Q: The target is an AlpA family transcriptional regulator from Enterobacterales: MRELRDDSLVDMKFMVEDAGFTPKFFYSQIKAGKLKPPTKIGRASRWEYCDYKSWKQSYTQSSRTVN

The starting nanobody, numbered sequentially, is: EVQLLESGGGEVQPGGSLRLSCAASGFTVSKSIMSWYRQAPGKQREWVSVIFVLGSTFYAESVKGRFTISRDNAKNTLYLQMSSLRAEDTAVYYCAKQKKRDGYYNSEDNFYWGQGTLVTVKP

Backbone model:
């Protein structure tokens, strides 16, 4: 993972590795409107890296305070 | 078992610098989402910075440009380099490791926590 541009495509395995959540969790984020749905390329689901980065930023902001 | 031990806190003048360390055991720091949080007296614990497994970093707006999160894989240690410190940075600083999760959103249950290290910025 040395070169990622904002328009680079990533798959579920990449996001699971980077963020440590399950595929089920990411699909719940899509259903909740927090992560953009993937583009299908054949049978494969792909996300633009910029959309995944935006999700990370938003997720981090929603965890801003801990009680 | 997961353990996190923060160190490096202390008293510092405004404008000064400190580097906090978080020595980890029971897991590999570079394969985890790692965060720093802080809690000032009478306030809720608040997020400071995060580093994701593949290296992307994010910062709270109040510390952006002044603090840098990093890690040392050989020492299995997370760092927070703090610069241009201000009185409002006075807090107990906590290292946090993201648990692997599906479905939970309770922030405290999302993490393993250290015991914290106190940073005091004198007026």
């Amino acid at each position: 993972m040395r070169e990622l541009r904002d328009d680079s495509l990533v798959d579920m395995k990449f996001m699971v590795e980077d963020a440590g959540f399950t595929p089920k969790f990411f699909y719940s984020q899509i259903k909740a409107g927090k992560l953009k749905p993937p583009t299908k390329i054949g049978r494969a689901s792909r996300w633009e890296y910029c959309d995944y980065k935006s999700w990370k930023q938003s997720y981090t902001q929603s965890s801003r305070t801990v009680n | 078992e997961v353990q996190l031990l923060e160190s490096g806190g202390g008293e510092v003048q405004p404008g000064g610098s400190l580097r906090l360390s978080c020595a980890a055991s029971g897991f590999t720091v570079s394969k985890s989402i790692m965060s720093w949080y802080r809690q000032a007296p009478g306030k809720q614990r608040e997020w400071v910075s995060v580093i994701f497994v593949l290296g992307s970093t994010f910062y709270a707006e109040s510390v952006k440009g002044r603090f840098t999160i990093s890690r040392d894989n050989a020492k299995n240690t997370l760092y927070l380099q703090m610069s241009s410190l201000r009185a409002e940075d006075t807090a107990v600083y906590y290292c946090a490791k993201q648990k692997k999760r599906d479905g939970y959103y309770n922030s405290e249950d999302n993490f393993y926590w250290g015991q914290g290290t106190l940073v005091t910025v004198k007026p």

A: All structures and outcomes here are computed rather than measured, with each effect drawn from a comparison of predicted interfaces.

Q: What does V53R do in the binder's CDR2?

A: Val53 rests against target Glu17 and Asp18, making a backbone hydrogen bond with the latter. Computed binding goes down with arginine. No reliable pose emerges, so nearby acidic residues seem insufficient reason to add a long, positive side chain.

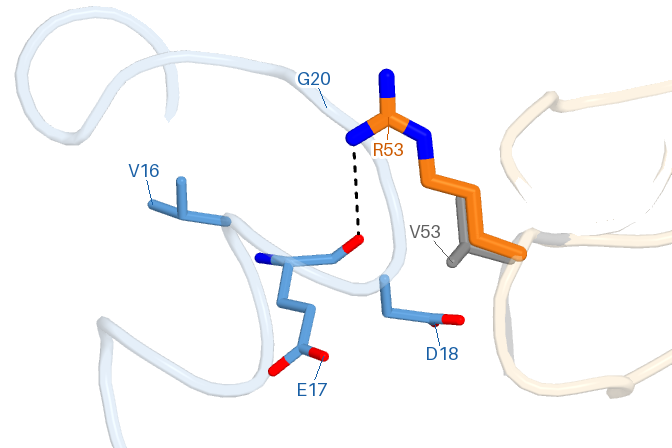
V53R is shown near target Val16, Glu17, Asp18 and Gly20, with the old side chain gray, the new one orange and target residues blue. Here and below, any dashes link polar atoms that lie close in one sampled model; the description keeps to bonds found in a majority of the models.

Q: What about R101M in CDR3?

A: Arg101 only grazes target Gly20, Phe21, Thr22 and Phe25. Methionine underperforms in silico and leaves the complex uncertain, which those faint contacts do not readily explain.

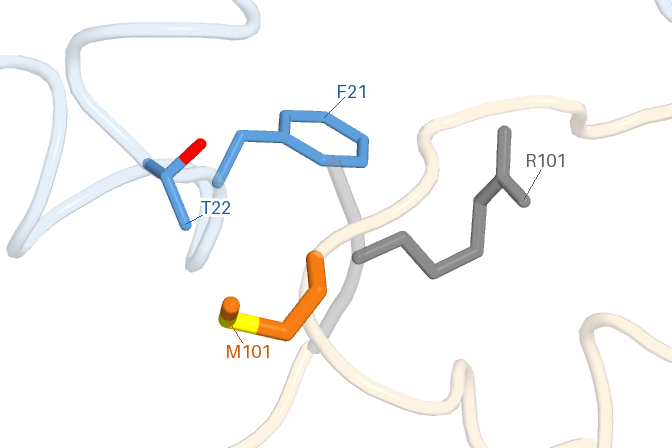
R101M is shown beside target Phe21 and Thr22.

Q: How does V53K compare with the working design?

A: It replaces the valine lying against target Glu17 and Asp18, and is strongly disfavored by the calculation. The binder cannot be placed with confidence. Compact, branched valine may support the backbone hydrogen bond better than flexible lysine.

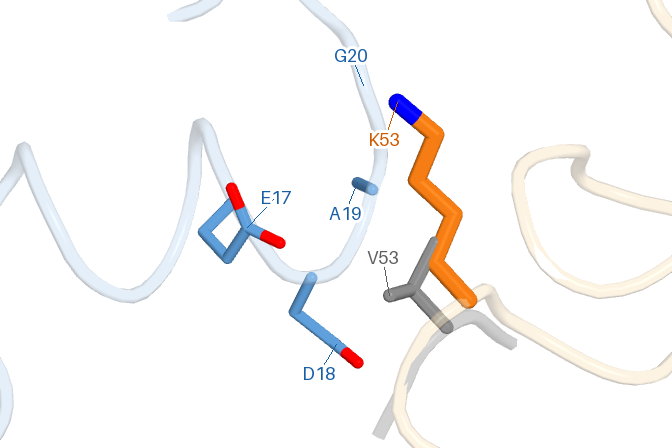
V53K appears with target Glu17, Asp18, Ala19 and Gly20.

Q: And L54G, next door?

A: Leu54 touches target Phe14, Glu17 and Asp18, and its backbone hydrogen-bonds to Asp18. Computed binding drops, with no dependable pose. Glycine removes the nonpolar side chain and probably loosens the loop as well.

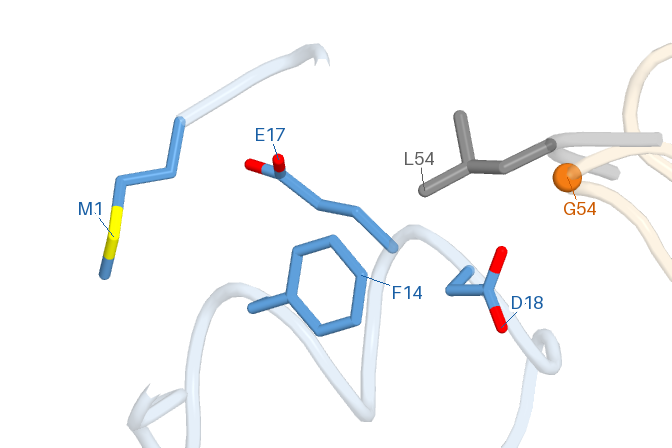
L54G is drawn with target Met1, Phe14, Glu17 and Asp18.

Q: What happens with G103L in CDR3?

A: Gly103 lightly brushes target Phe25. The calculation disfavors leucine here. It makes no closer contact, while binder Tyr105 loses its packing against target Ser62, suggesting that the bulk disturbs the loop for no return.

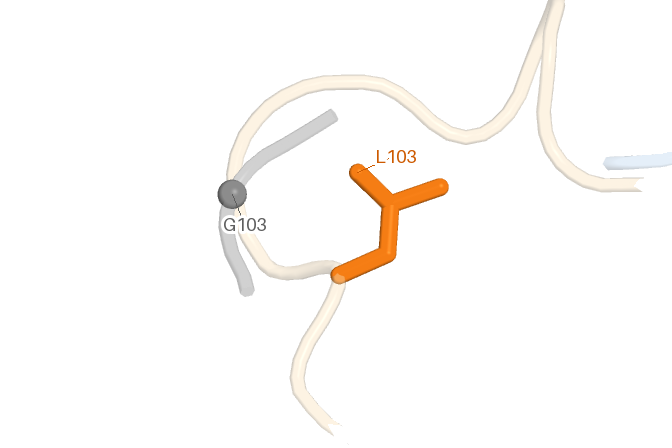
G103L is shown with the old binder laid onto the new pose and no target residue close enough to draw.

Q: What does the round with F52L show?

A: Phe52 in CDR2 sits against target Asp18, Ala19 and Lys56. Computed binding falls sharply, and the pose becomes uncertain. Leucine is also hydrophobic, so the ring's broad, flat shape probably matters.

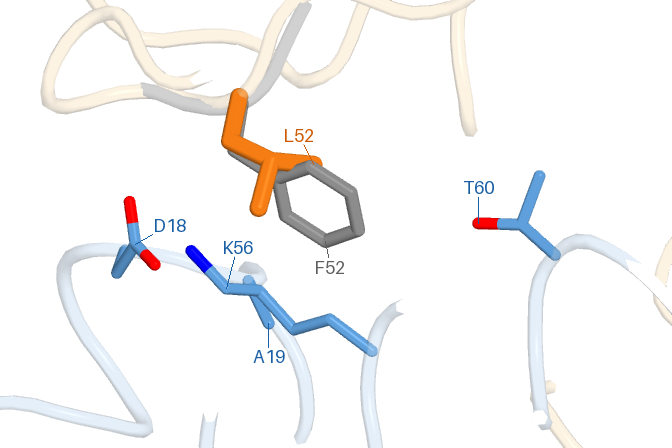
F52L is overlaid on the earlier pose, beside target Asp18, Ala19, Lys56 and Thr60.

Q: And F52K at the same position?

A: This also removes the ring contacting target Asp18, Ala19 and Lys56. It underperforms by a wide margin in silico, with no trustworthy placement. Lysine could in principle pair with the aspartate, but it would also approach another positive charge and, like leucine, lacks an aromatic face.

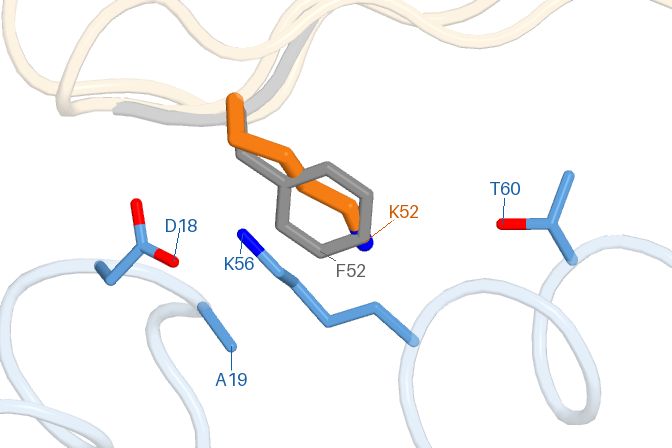
F52K is overlaid on the earlier pose, near target Asp18, Ala19, Lys56 and Thr60.

Q: How does R101S fare?

A: The arginine skims target Gly20, Phe21, Thr22 and Phe25, and computed binding goes down on replacing it. Serine settles against target Phe21, but binder Tyr105 stops packing against target Ser62. A local gain may thus carry a cost elsewhere in the loop.

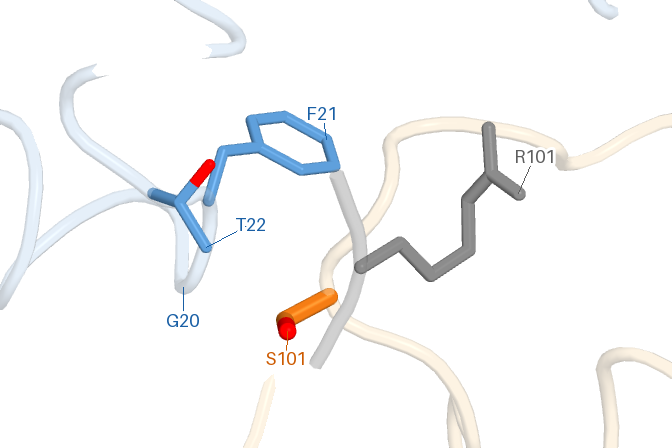
R101S is shown with target Gly20, Phe21 and Thr22.

Q: What comes of G103W?

A: Gly103 has just a glancing contact with target Phe25. Tryptophan is disfavored by the calculation. It reaches target Lys24, while binder Lys100 meets target Phe21 and binder Asp102 hydrogen-bonds to target Thr22. These added contacts do not explain the decline.

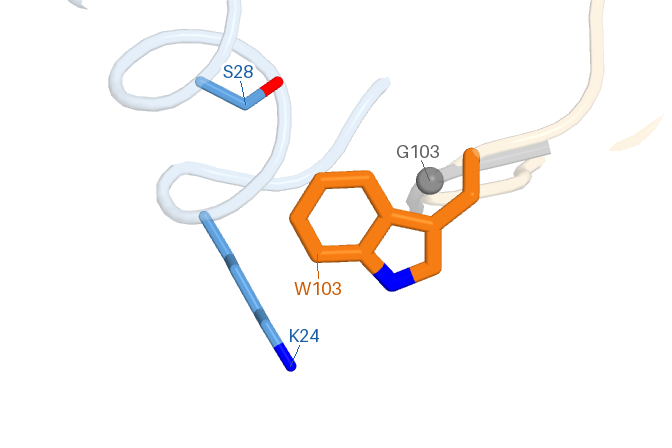
G103W appears beside target Lys24 and Ser28.

Q: What about R101F?

A: Arg101 lies loosely along target Gly20, Phe21, Thr22 and Phe25. Phenylalanine greatly underperforms in silico and yields no reliable pose, despite the aromatic neighbors. Since methionine and serine also fall short, arginine's charge or polar reach may matter.

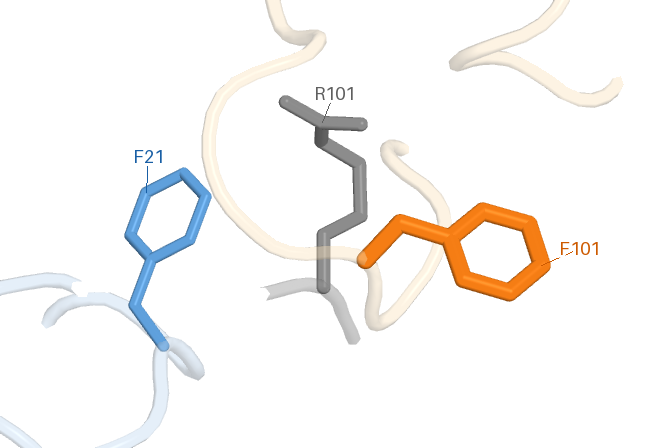
R101F is drawn next to target Phe21.

Q: How does the CDR3 substitution Q98Y turn out?

A: Gln98 leans on target Phe21. With tyrosine, computed binding goes down steeply and the arrangement of the complex is unclear. The rigid ring may not fit where the slimmer amide does.

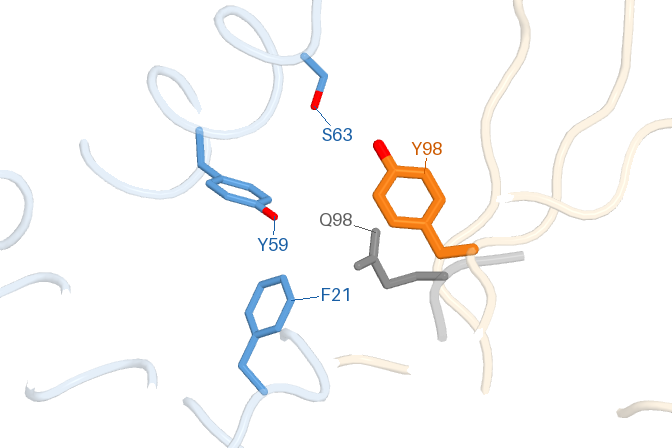
Q98Y is shown among target Phe21, Tyr59 and Ser63.

Q: And N110M, later in that loop?

A: Asn110 scarcely reaches target Tyr59. The calculation disfavors methionine and offers no dependable pose. The small polar side chain might help shape CDR3, though the contacts give no clear cause.

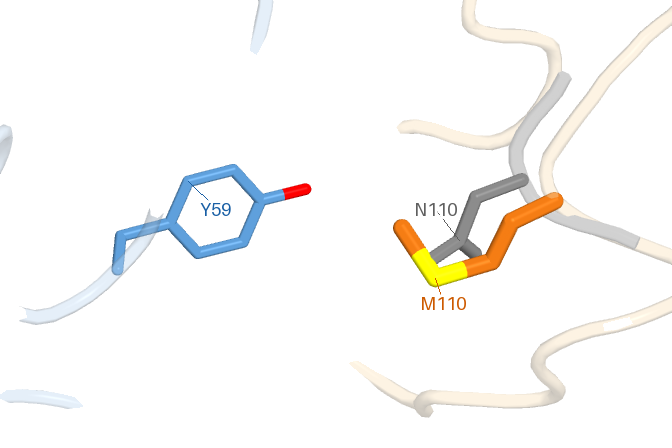
N110M appears with target Tyr59.

Q: What does G103E do?

A: Gly103 sits at the fringe of target Phe25. Computed binding is essentially unchanged, and the working design keeps glycine. Glutamate stays equally peripheral, while binder Tyr105 loses packing against target Tyr59 and Ser62. An exposed site may tolerate charge better than leucine or tryptophan, and the Ser62 packing is apparently not decisive alone.

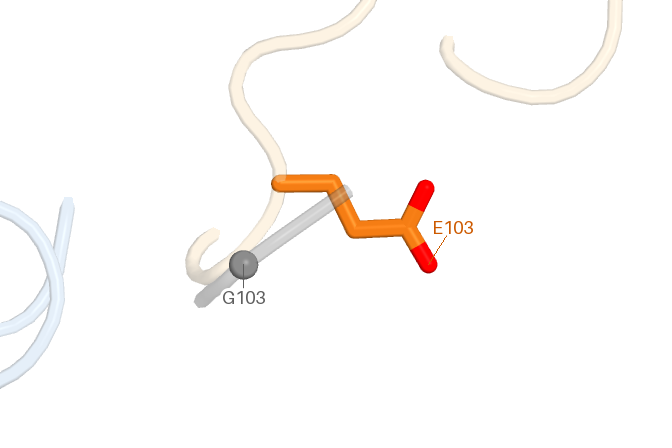
G103E is shown with no target residue near enough to draw.

Q: What is the effect of K100G?

A: Lys100 in CDR3 has no consistent contact with the target. Glycine nevertheless underperforms in silico. It grazes target Phe21, and binder Asp102 gains a hydrogen bond to target Thr22, but extra loop flexibility may outweigh both.

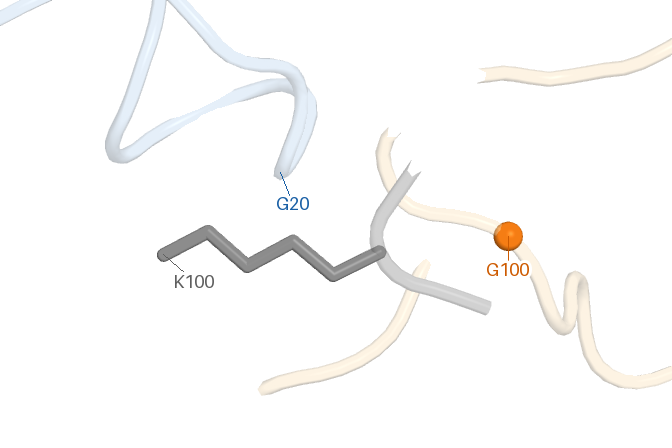
K100G is drawn near target Gly20.

Q: How about D102Q?

A: Asp102, also in CDR3, only brushes target Thr22 and Phe25. The substitution is heavily disfavored by the calculation, leaving no convincing pose. Such light contacts cannot account for that, though the aspartate could help organize the loop.

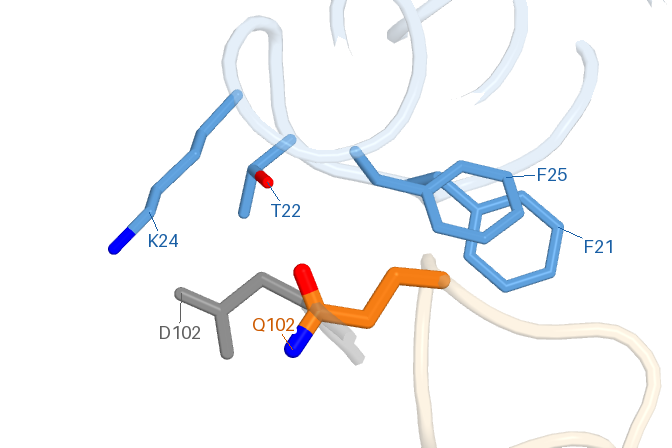
D102Q is overlaid on the earlier pose, with target Phe21, Thr22, Lys24 and Phe25.

Q: Back in CDR2, what does V53Y give?

A: Val53 contacts target Glu17 and Asp18 and pairs with the Asp18 backbone. Computed binding falls a long way with tyrosine, and placement is unreliable. Together with arginine and lysine, this suggests that large side chains suit the site poorly, charged or not.

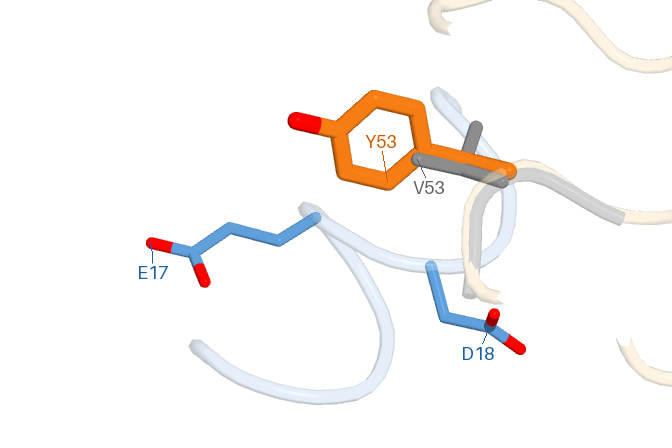
V53Y appears beside target Glu17 and Asp18.

Q: What happens with E108L in CDR3?

A: Glu108 lies against Val66, near the target's C-terminus. Leucine is favored by the calculation and joins the working design. It contacts both Val66 and Asn67 of the target, although binder Tyr105 loses its packing against target Ser62. A nonpolar side chain is probably a better partner for valine than a carboxylate is.

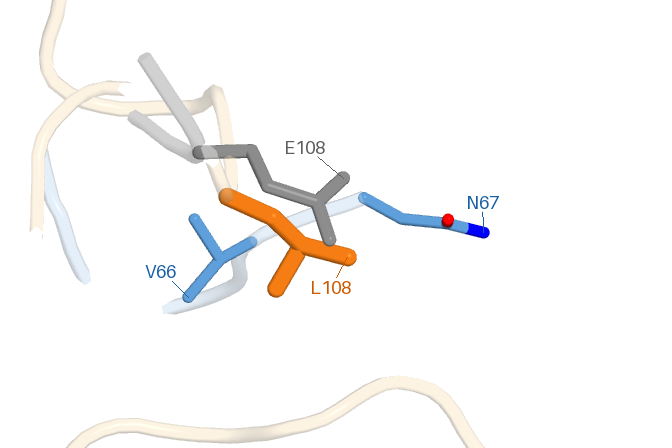
E108L is shown with target Val66 and Asn67.

Q: What does I33V do in CDR1?

A: Ile33 rests on target Ala19. The variant far outperforms the working design in silico, so I33V is carried forward alongside E108L. Valine keeps the Ala19 contact, and binder Gln98 gains a hydrogen bond to the backbone of target Gly20. Trimming one carbon may let this part of the target sit closer.

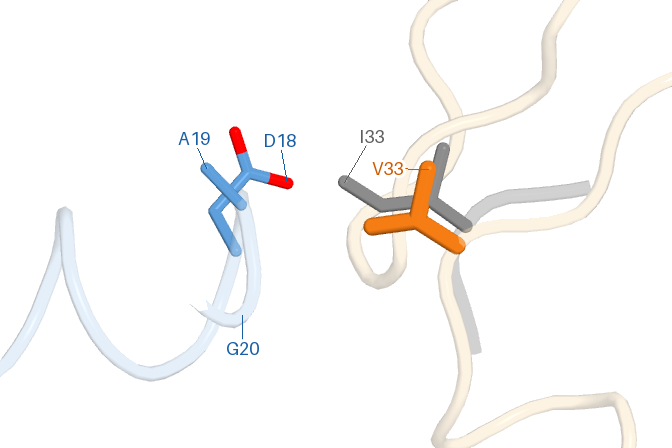
I33V is drawn with target Asp18, Ala19 and Gly20.

Q: And Q98V on that background?

A: Gln98 now hydrogen-bonds to the backbone of target Ala19 and Gly20 and touches Phe21. Computed binding goes down sharply, so glutamine stays. Valine makes no lasting contact, binder Arg101 loses its packing against target Phe21, and binder Asn106 loses its backbone bond with target Asn67. As tyrosine also suggests, the site probably needs glutamine's particular reach and amide group.

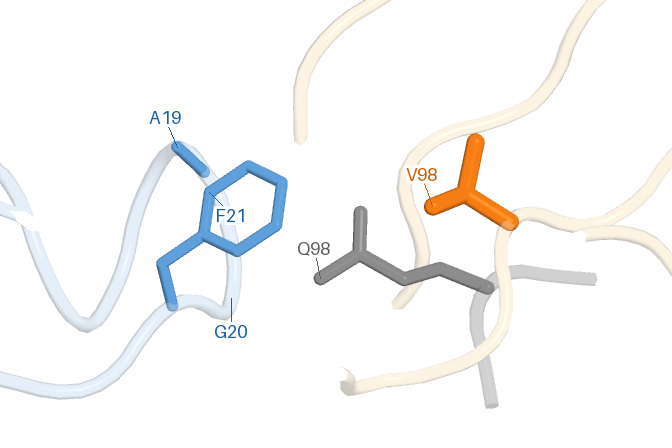
Q98V appears near target Ala19, Gly20 and Phe21.

Q: Which design comes out best overall?

A: The one carrying E108L and I33V, which has a confidently predicted interface and far outperforms the start in silico: EVQLLESGGGEVQPGGSLRLSCAASGFTVSKSVMSWYRQAPGKQREWVSVIFVLGSTFYAESVKGRFTISRDNAKNTLYLQMSSLRAEDTAVYYCAKQKKRDGYYNSLDNFYWGQGTLVTVKP

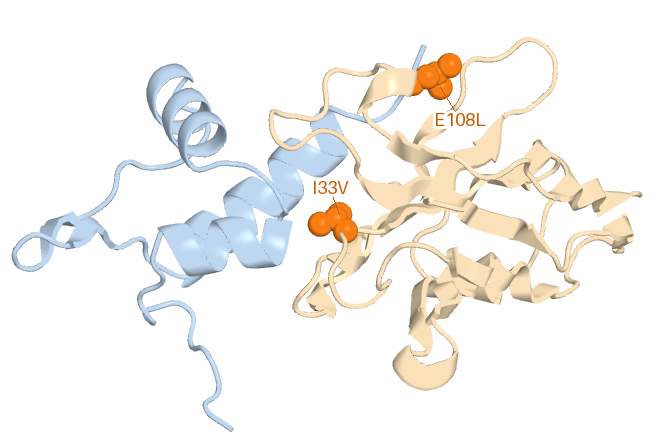
The whole final complex is shown with the target pale blue, the binder pale orange and the side chains that differ from the start as orange spheres.

Q: What does this target want from a binder?

A: Around target Glu17 to Phe21, the predictions favor a close fit: compact valines at binder positions 33 and 53, an aromatic ring at 52, leucine at 54, and a glutamine at 98 that can hydrogen-bond to the target backbone. Binder Ser56 and Phe58 add modelled contacts with target Lys56, though neither is varied.

Along the target's tail, the predictions favor nonpolar leucine at binder position 108, which joins framework Tyr37 and Trp113 around target Val66. Binder Trp47, Arg45 and Asn106 hold that tail through backbone hydrogen bonds.

The calculations argue against large side chains at binder position 53, even positive ones facing acidic residues, against losing the ring at 52 or the amide at 98, and against hydrophobic bulk at 103. They also favor keeping binder Lys100, Arg101, Asp102 and Asn110, so a loop residue with little initial contact is not necessarily free to change.